# Side-chain substitutions in a nanobody designed against a PIN-like protein

## The starting interface

The starting design was a 115-residue nanobody (VHH) modelled against a DUF5615 family PIN-like protein from Halorutilus salinus. All structures and changes in binding described here were computed, and none was confirmed by measurement.

Target sequence: MGFVADEHVPSAVINALRSKGYNVLHAPEVYAQGDDDPELLQNCAKDGRVLLTNDRDFVRLADEKEHSGVIIYTDQKRPPREVLRAVIRIDDAYSGNLKNRTVWLGGWV

Starting nanobody: EVQLVESGGGLVQTGDSLRLSCAASGSIFNILMEAWFRQAPGKQRELVARVLSEGSIYYADFAKVRFTISRDTAKQTVYLQMSSLRPEDTAVYYCAVLDGTSQYWGQGTQVTVSS

Folding the sequences together gives this model.
Amino acid sequence: MGFVADEHVPSAVINALRSKGYNVLHAPEVYAQGDDDPELLQNCAKDGRVLLTNDRDFVRLADEKEHSGVIIYTDQKRPPREVLRAVIRIDDAYSGNLKNRTVWLGGWV
Amino acid sequence: EVQLVESGGGLVQTGDSLRLSCAASGSIFNILMEAWFRQAPGKQRELVARVLSEGSIYYADFAKVRFTISRDTAKQTVYLQMSSLRPEDTAVYYCAVLDGTSQYWGQGTQVTVSS
């Protein structure tokens, strides 16, 4: 399961995922600055990557568009190890395929 | 220590083509992304194009038709073929490589497009 973390995801979360071998890209590193939310979701879908975001606006967008998966975690104070543990559980449960699914990370901690 | 070295820049006229190259002077393991960025005077650095380890390519809108990114993994080299150059393409062009934990940058190559 490959990821794109949007620009607001803390670097500590990205680093925790990378240290466990997940292929995680940070959106500012791989997409043009100034892309809006629909463009970000579309770009992640074209790259076959799950979007990791703390922005609830993606719930509505994910219902409207085809995508490769969206994981939403809204609690920015959540320790990176809890985020990592939840991601591992999600990955196992869906066998690495979140196509057109929106998953709330908090239900998997 | 890994260093990225860009080459192929120069002064050209509107409508010309250039091919930029970026070579690594050392081994980079677990490459996630190879990219070209550019920075015009007084402007922020902006993504031009990049290729992910699995081969997926992305172009900024201004580059989508006129530029082509490619790579030679055996040589650890990434290329940017630029066609139909315009004065607004004048910038320093940087290559970047992201491995699992670090981002490497070249020192840049100047591209100047005259009227």

Residues are numbered sequentially along each chain, not by an antibody scheme, and all substitutions are in the nanobody.

In CDR1, Leu32 rested on Leu25 in a target strand, and Met33 on Val30 in a target helix. Framework Leu47 covered target Val30 and Tyr31.

In CDR2, Arg50 lay against target Val30, hydrogen-bonded to its backbone and formed a salt bridge with target Asp47, which also accepted a hydrogen bond from Ser56. Leu52 lay across target Leu25, Asp47 and Arg49, and Glu54 paired with that arginine. Tyr58 contacted target Tyr31, Ala32 and Asn43, with hydrogen bonds to Asp35 and the Ala32 backbone.

Each variant was built on the best design so far and compared with it.

## CDR3 and the loops beside target Leu25 and Glu29

L98T, in CDR3, increased predicted affinity and was carried forward. Like the leucine, Thr98 only grazed target Arg18, Leu25 and Glu29, but nanobody Met33 gained contact with Glu29. A smaller, more polar residue may have suited these charged surroundings and let CDR1 settle closer.

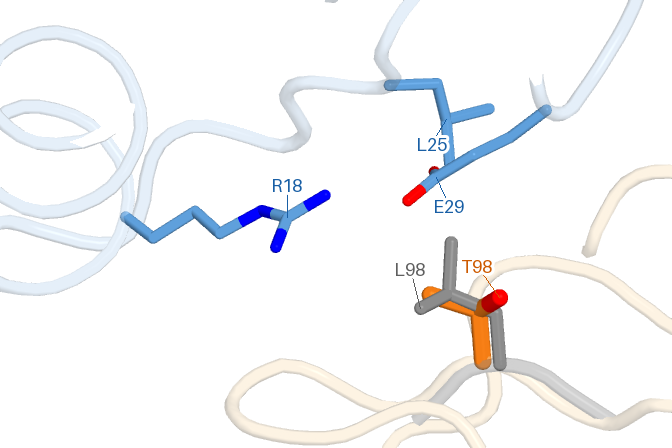
L98T beside target Arg18, Leu25 and Glu29, with the old side chain in gray, the new one in orange and target residues in blue. Only one of the repeated predictions is pictured each time, with dashes for its possible hydrogen bonds; some don't hold up in repeat predictions, and the text doesn't count them.

Q103N, also in CDR3, was predicted to diminish binding sharply. Gln103 had made only marginal contact with target Glu29, yet shortening it by a methylene left the nanobody without a reliable placement. So light a contact did not explain the loss.

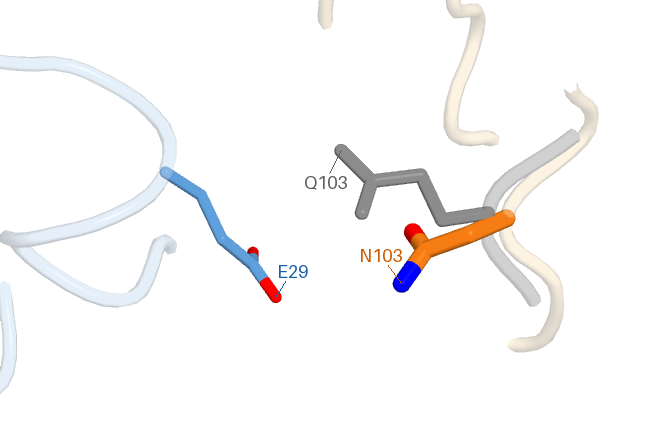
Q103N near target Glu29.

Combining L32V in CDR1 with L52R in CDR2 was computed to be strongly unfavorable. Leu32 had lain against target Asn23 and Leu25, and Leu52 against Leu25 and Asp47; the variant had no well-defined binding mode. Valine has less reach, and arginine may have brought positive charge too close to target Arg49, but the two effects could not be separated.

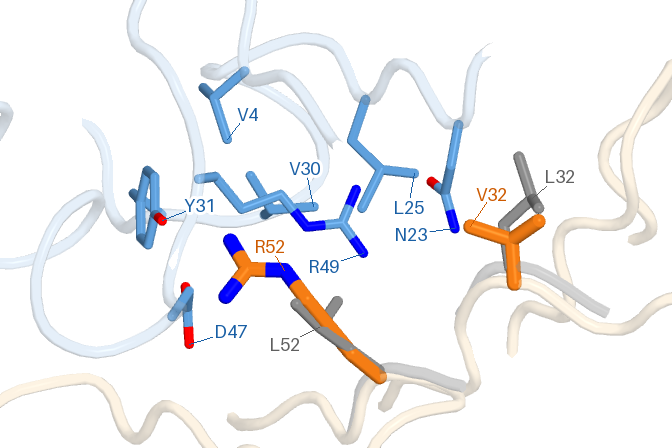
L32V and L52R laid onto the earlier design's pose, among target Asn23, Leu25, Val30, Asp47 and Arg49.

With Q103K, predicted affinity decreased steeply. Lysine could in principle pair with target Glu29, which the glutamine had only brushed, but no dependable complex emerged. Since asparagine fared similarly, Gln103 may have supported the shape of CDR3.

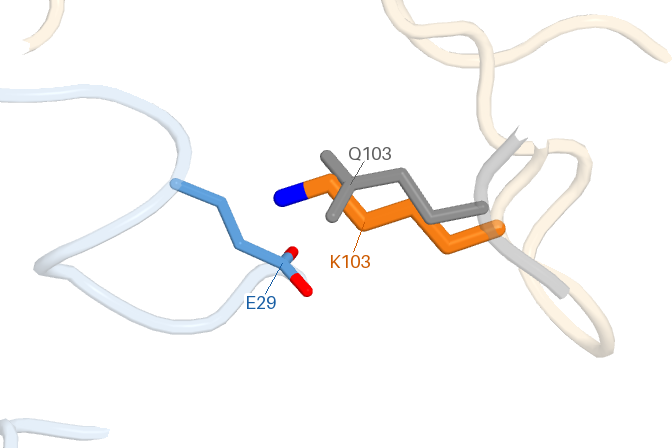
Q103K near target Glu29.

## The CDR2 contacts and neighboring CDR1

E54Y was predicted to diminish binding greatly. It removed the carboxylate that paired with target Arg49, and the nanobody's position became uncertain. An aromatic ring can stack on arginine, but here it apparently could not replace the opposite charge.

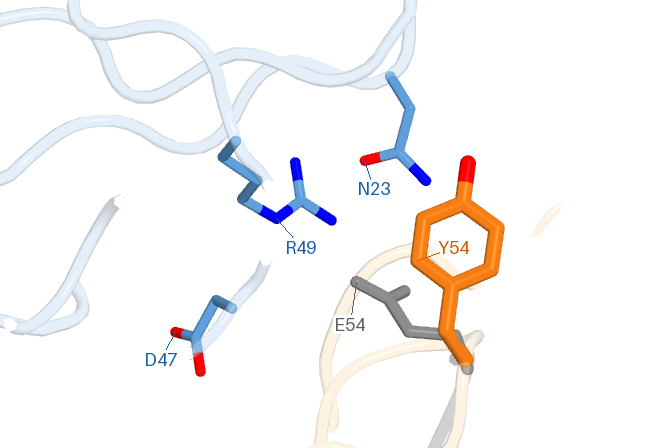
E54Y with target Asn23, Asp47 and Arg49.

S56N left predicted affinity essentially unchanged, and serine was retained. Asn56 still touched target Asp47, but hydrogen-bonded to the backbone of target Lys46 instead. One polar contact seemed to compensate for the other.

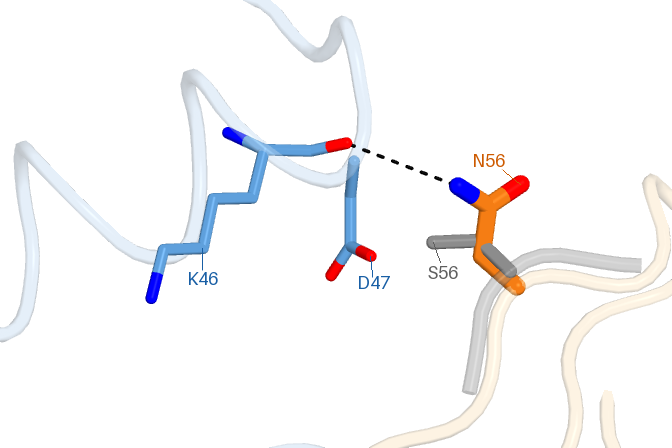
S56N beside target Lys46 and Asp47.

L32F was computed to be highly unfavorable. Leucine had fitted against target Asn23 and Leu25, whereas phenylalanine gave no trustworthy docked arrangement. The rigid ring was probably too broad for the space along this strand.

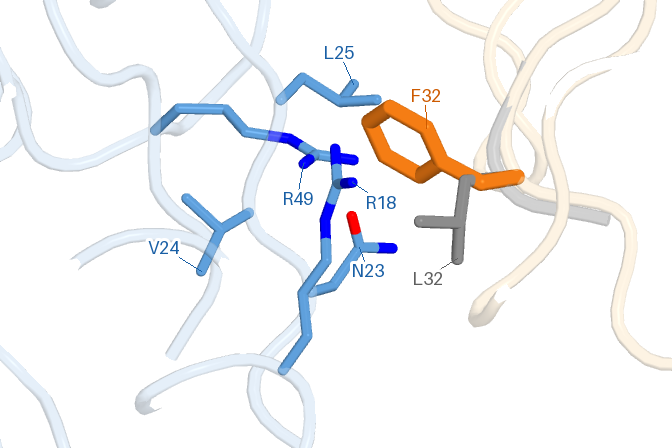
L32F superimposed on the earlier design's pose, with target Arg18, Asn23, Val24, Leu25 and Arg49.

R50I caused a large decrease in predicted affinity, and the complex could not be modelled with confidence. Isoleucine could in principle preserve nonpolar contact with target Val30, but its side chain could neither bond to that backbone nor pair with target Asp47. Those polar interactions were probably the arginine's main contribution.

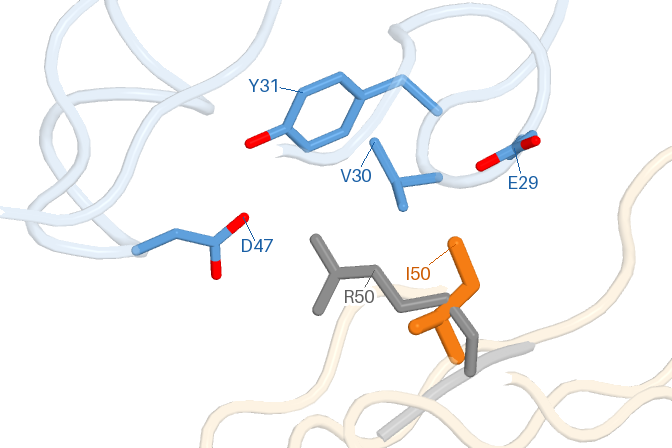
R50I placed on the earlier design's pose, with target Glu29, Val30, Tyr31 and Asp47.

For E54S, predicted affinity fell substantially. The salt bridge to target Arg49 disappeared, Ser54 made no persistent target contact, and nanobody Arg50 lost its packing against target Val30. With both a small and a large neutral residue unfavorable, the missing negative charge was the likeliest common cause.

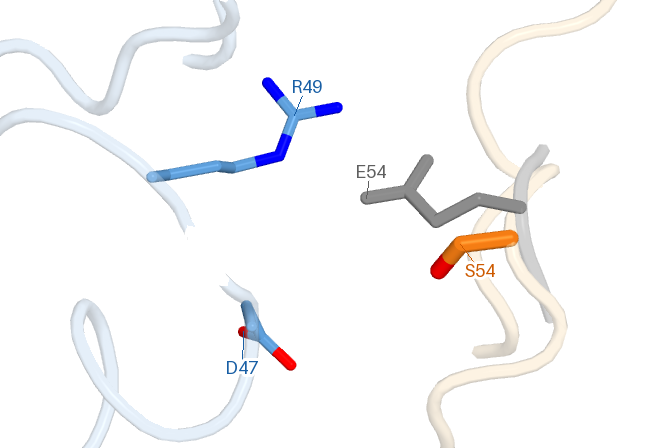
E54S near target Asp47 and Arg49.

## The surface around target Asn23, Leu25 and Val30

Together, L32I and M33V were predicted to diminish binding. Ile32 kept the contacts with target Asn23 and Leu25. Val33 still met target Leu25 and Val30 but lacked methionine's contact with Glu29, and nanobody Leu52 lost contact with Leu25. The two β-branched side chains may have fitted less closely, although neither was tested alone.

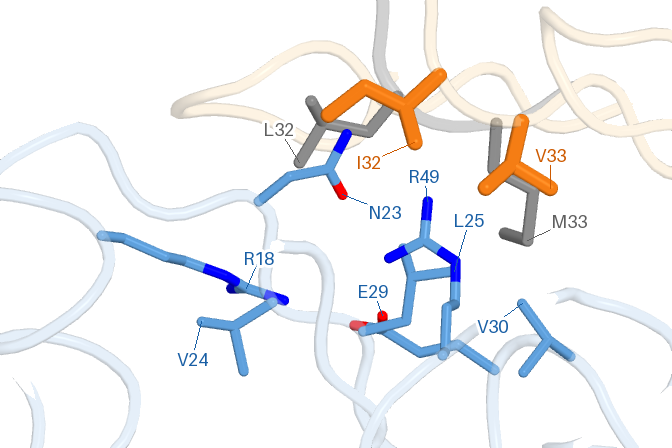
L32I and M33V facing target Asn23, Leu25, Glu29 and Val30.

L32M was computed to be favorable, and this variant became the best design so far. Met32 contacted target Asn23 and Leu25 just as leucine had, so no new partner explained the gain. Its flexible, unbranched chain may have followed the strand's surface more closely.

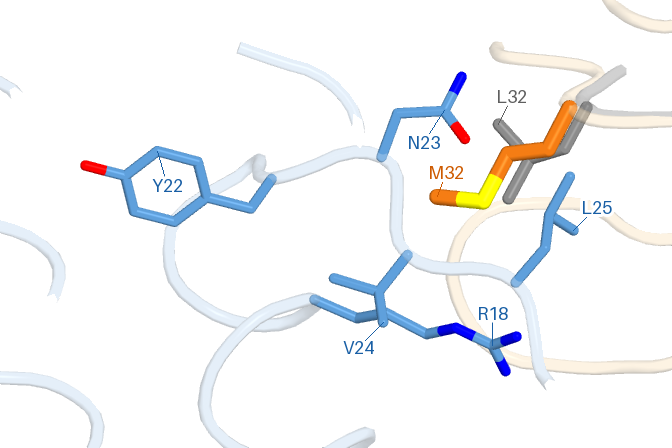
L32M against target Arg18, Tyr22, Asn23, Val24 and Leu25.

Predicted affinity decreased markedly with M32Y. Methionine's fit against target Asn23 and Leu25 gave way to an ill-defined complex. As with phenylalanine, the result suggested too little room for a ring.

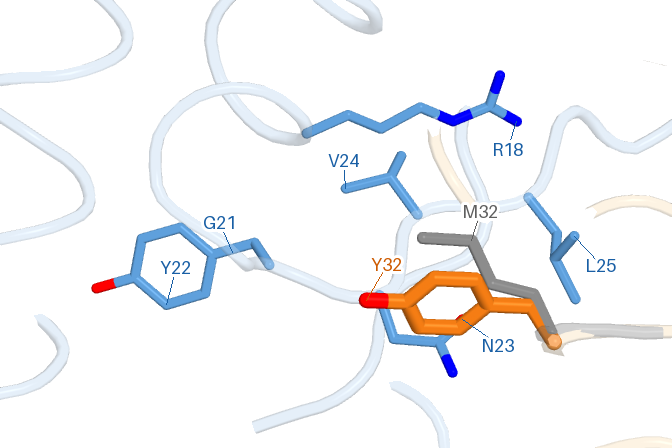
M32Y overlaid on the earlier design's pose, with target Arg18, Asn23, Val24 and Leu25.

R50Y, in CDR2, was computed to be very unfavorable and yielded no reliable binding geometry. Arg50 had linked the backbone of target Val30 to the carboxylate of target Asp47. Tyrosine can donate a hydrogen bond, but like isoleucine it lacks the positive charge that this site appeared to need.

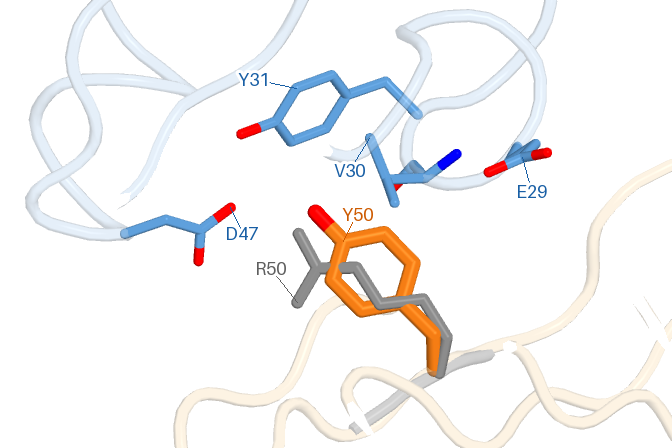
R50Y set on the earlier design's pose, with target Glu29, Val30, Tyr31 and Asp47.

The combination of M32F and L52R was predicted to diminish binding severely. Met32 had contacted target Asn23 and Leu25, and Leu52 target Asp47, but the variant could not be placed convincingly. Phe32 had already been strongly unfavorable alone, so the effect of Arg52 remained unresolved.

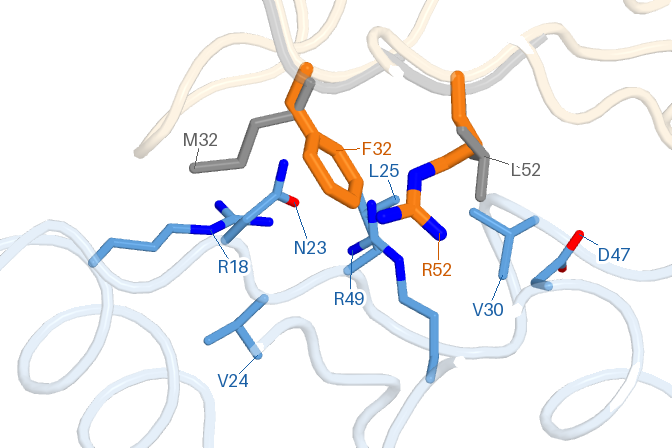
M32F and L52R mapped onto the earlier design's pose, with target Asn23, Leu25, Asp47 and Arg49.

## The edge near target Arg18 and Gly21

F29S in CDR1, combined with G100L in CDR3, was predicted to boost binding, and both were carried forward. Nanobody position 29 made no sustained target contact as either residue. Gly100 had only skimmed target Arg18, whereas Leu100 packed against Arg18 and Gly21. Leucine can cover the aliphatic part of an arginine and approach a glycine closely, which offered a plausible explanation, but neither substitution was tested separately.

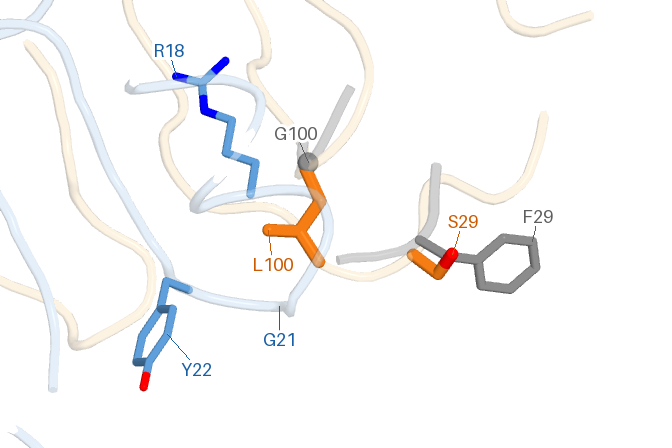
G100L and F29S, with target Arg18, Gly21 and Tyr22.

L100F was computed to be about neutral, so leucine stayed. The ring kept the contacts with target Arg18 and Gly21 and extended to Tyr22 and Asn23. This edge evidently had room for more bulk, but wider contact brought no clear predicted benefit.

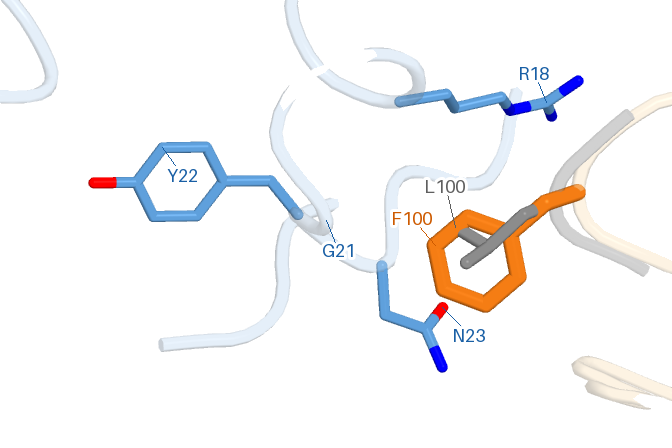
L100F against target Arg18, Gly21, Tyr22 and Asn23.

## What the target favors in a binder

The best design overall carried F29S, L32M, L98T and G100L. Its predicted affinity was far higher than that of the starting design, and its interface was modelled with confidence.

Final nanobody: EVQLVESGGGLVQTGDSLRLSCAASGSISNIMMEAWFRQAPGKQRELVARVLSEGSIYYADFAKVRFTISRDTAKQTVYLQMSSLRPEDTAVYYCAVTDLTSQYWGQGTQVTVSS

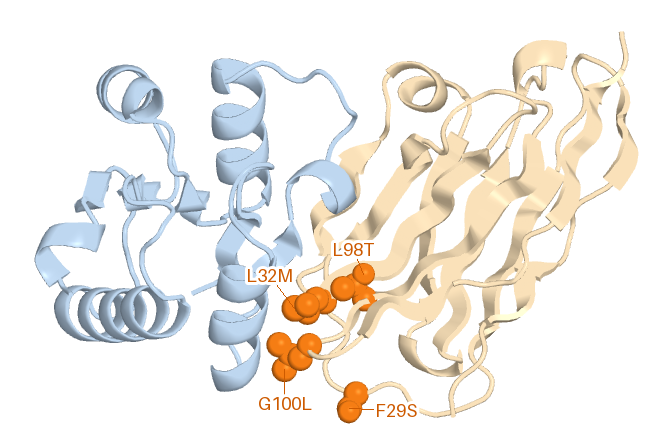
The final complex, with the target in pale blue, the nanobody in pale orange and the side chains that differ from the start as orange spheres.

The predictions favored complementary charges in CDR2: Arg50 to engage target Asp47 and the Val30 backbone, and Glu54 to pair with target Arg49. Position 56 accepted either serine or asparagine as a small hydrogen-bonding residue.

Along the target strand, they favored a flexible, nonaromatic side chain at nanobody position 32, where methionine was preferred and finally contacted target Arg18, Asn23 and Leu25. Met33 covered target Leu25 and Val30, and Leu52 rested on target Asp47, although neither was varied alone. Nanobody Leu47 and Tyr58 around target Tyr31, and Ser53 hydrogen-bonded to target Asn23, completed this face but were never substituted.

In CDR3, the models favored threonine over leucine at position 98 and accommodated leucine or phenylalanine at position 100, against target Arg18 and Gly21, in designs that also carried Ser29.

The predictions argued against neutral residues at nanobody positions 50 and 54, aromatic rings at 32, and β-branched residues at 32 and 33 together. They also favored leaving Gln103 in place, despite how little of the target it touched.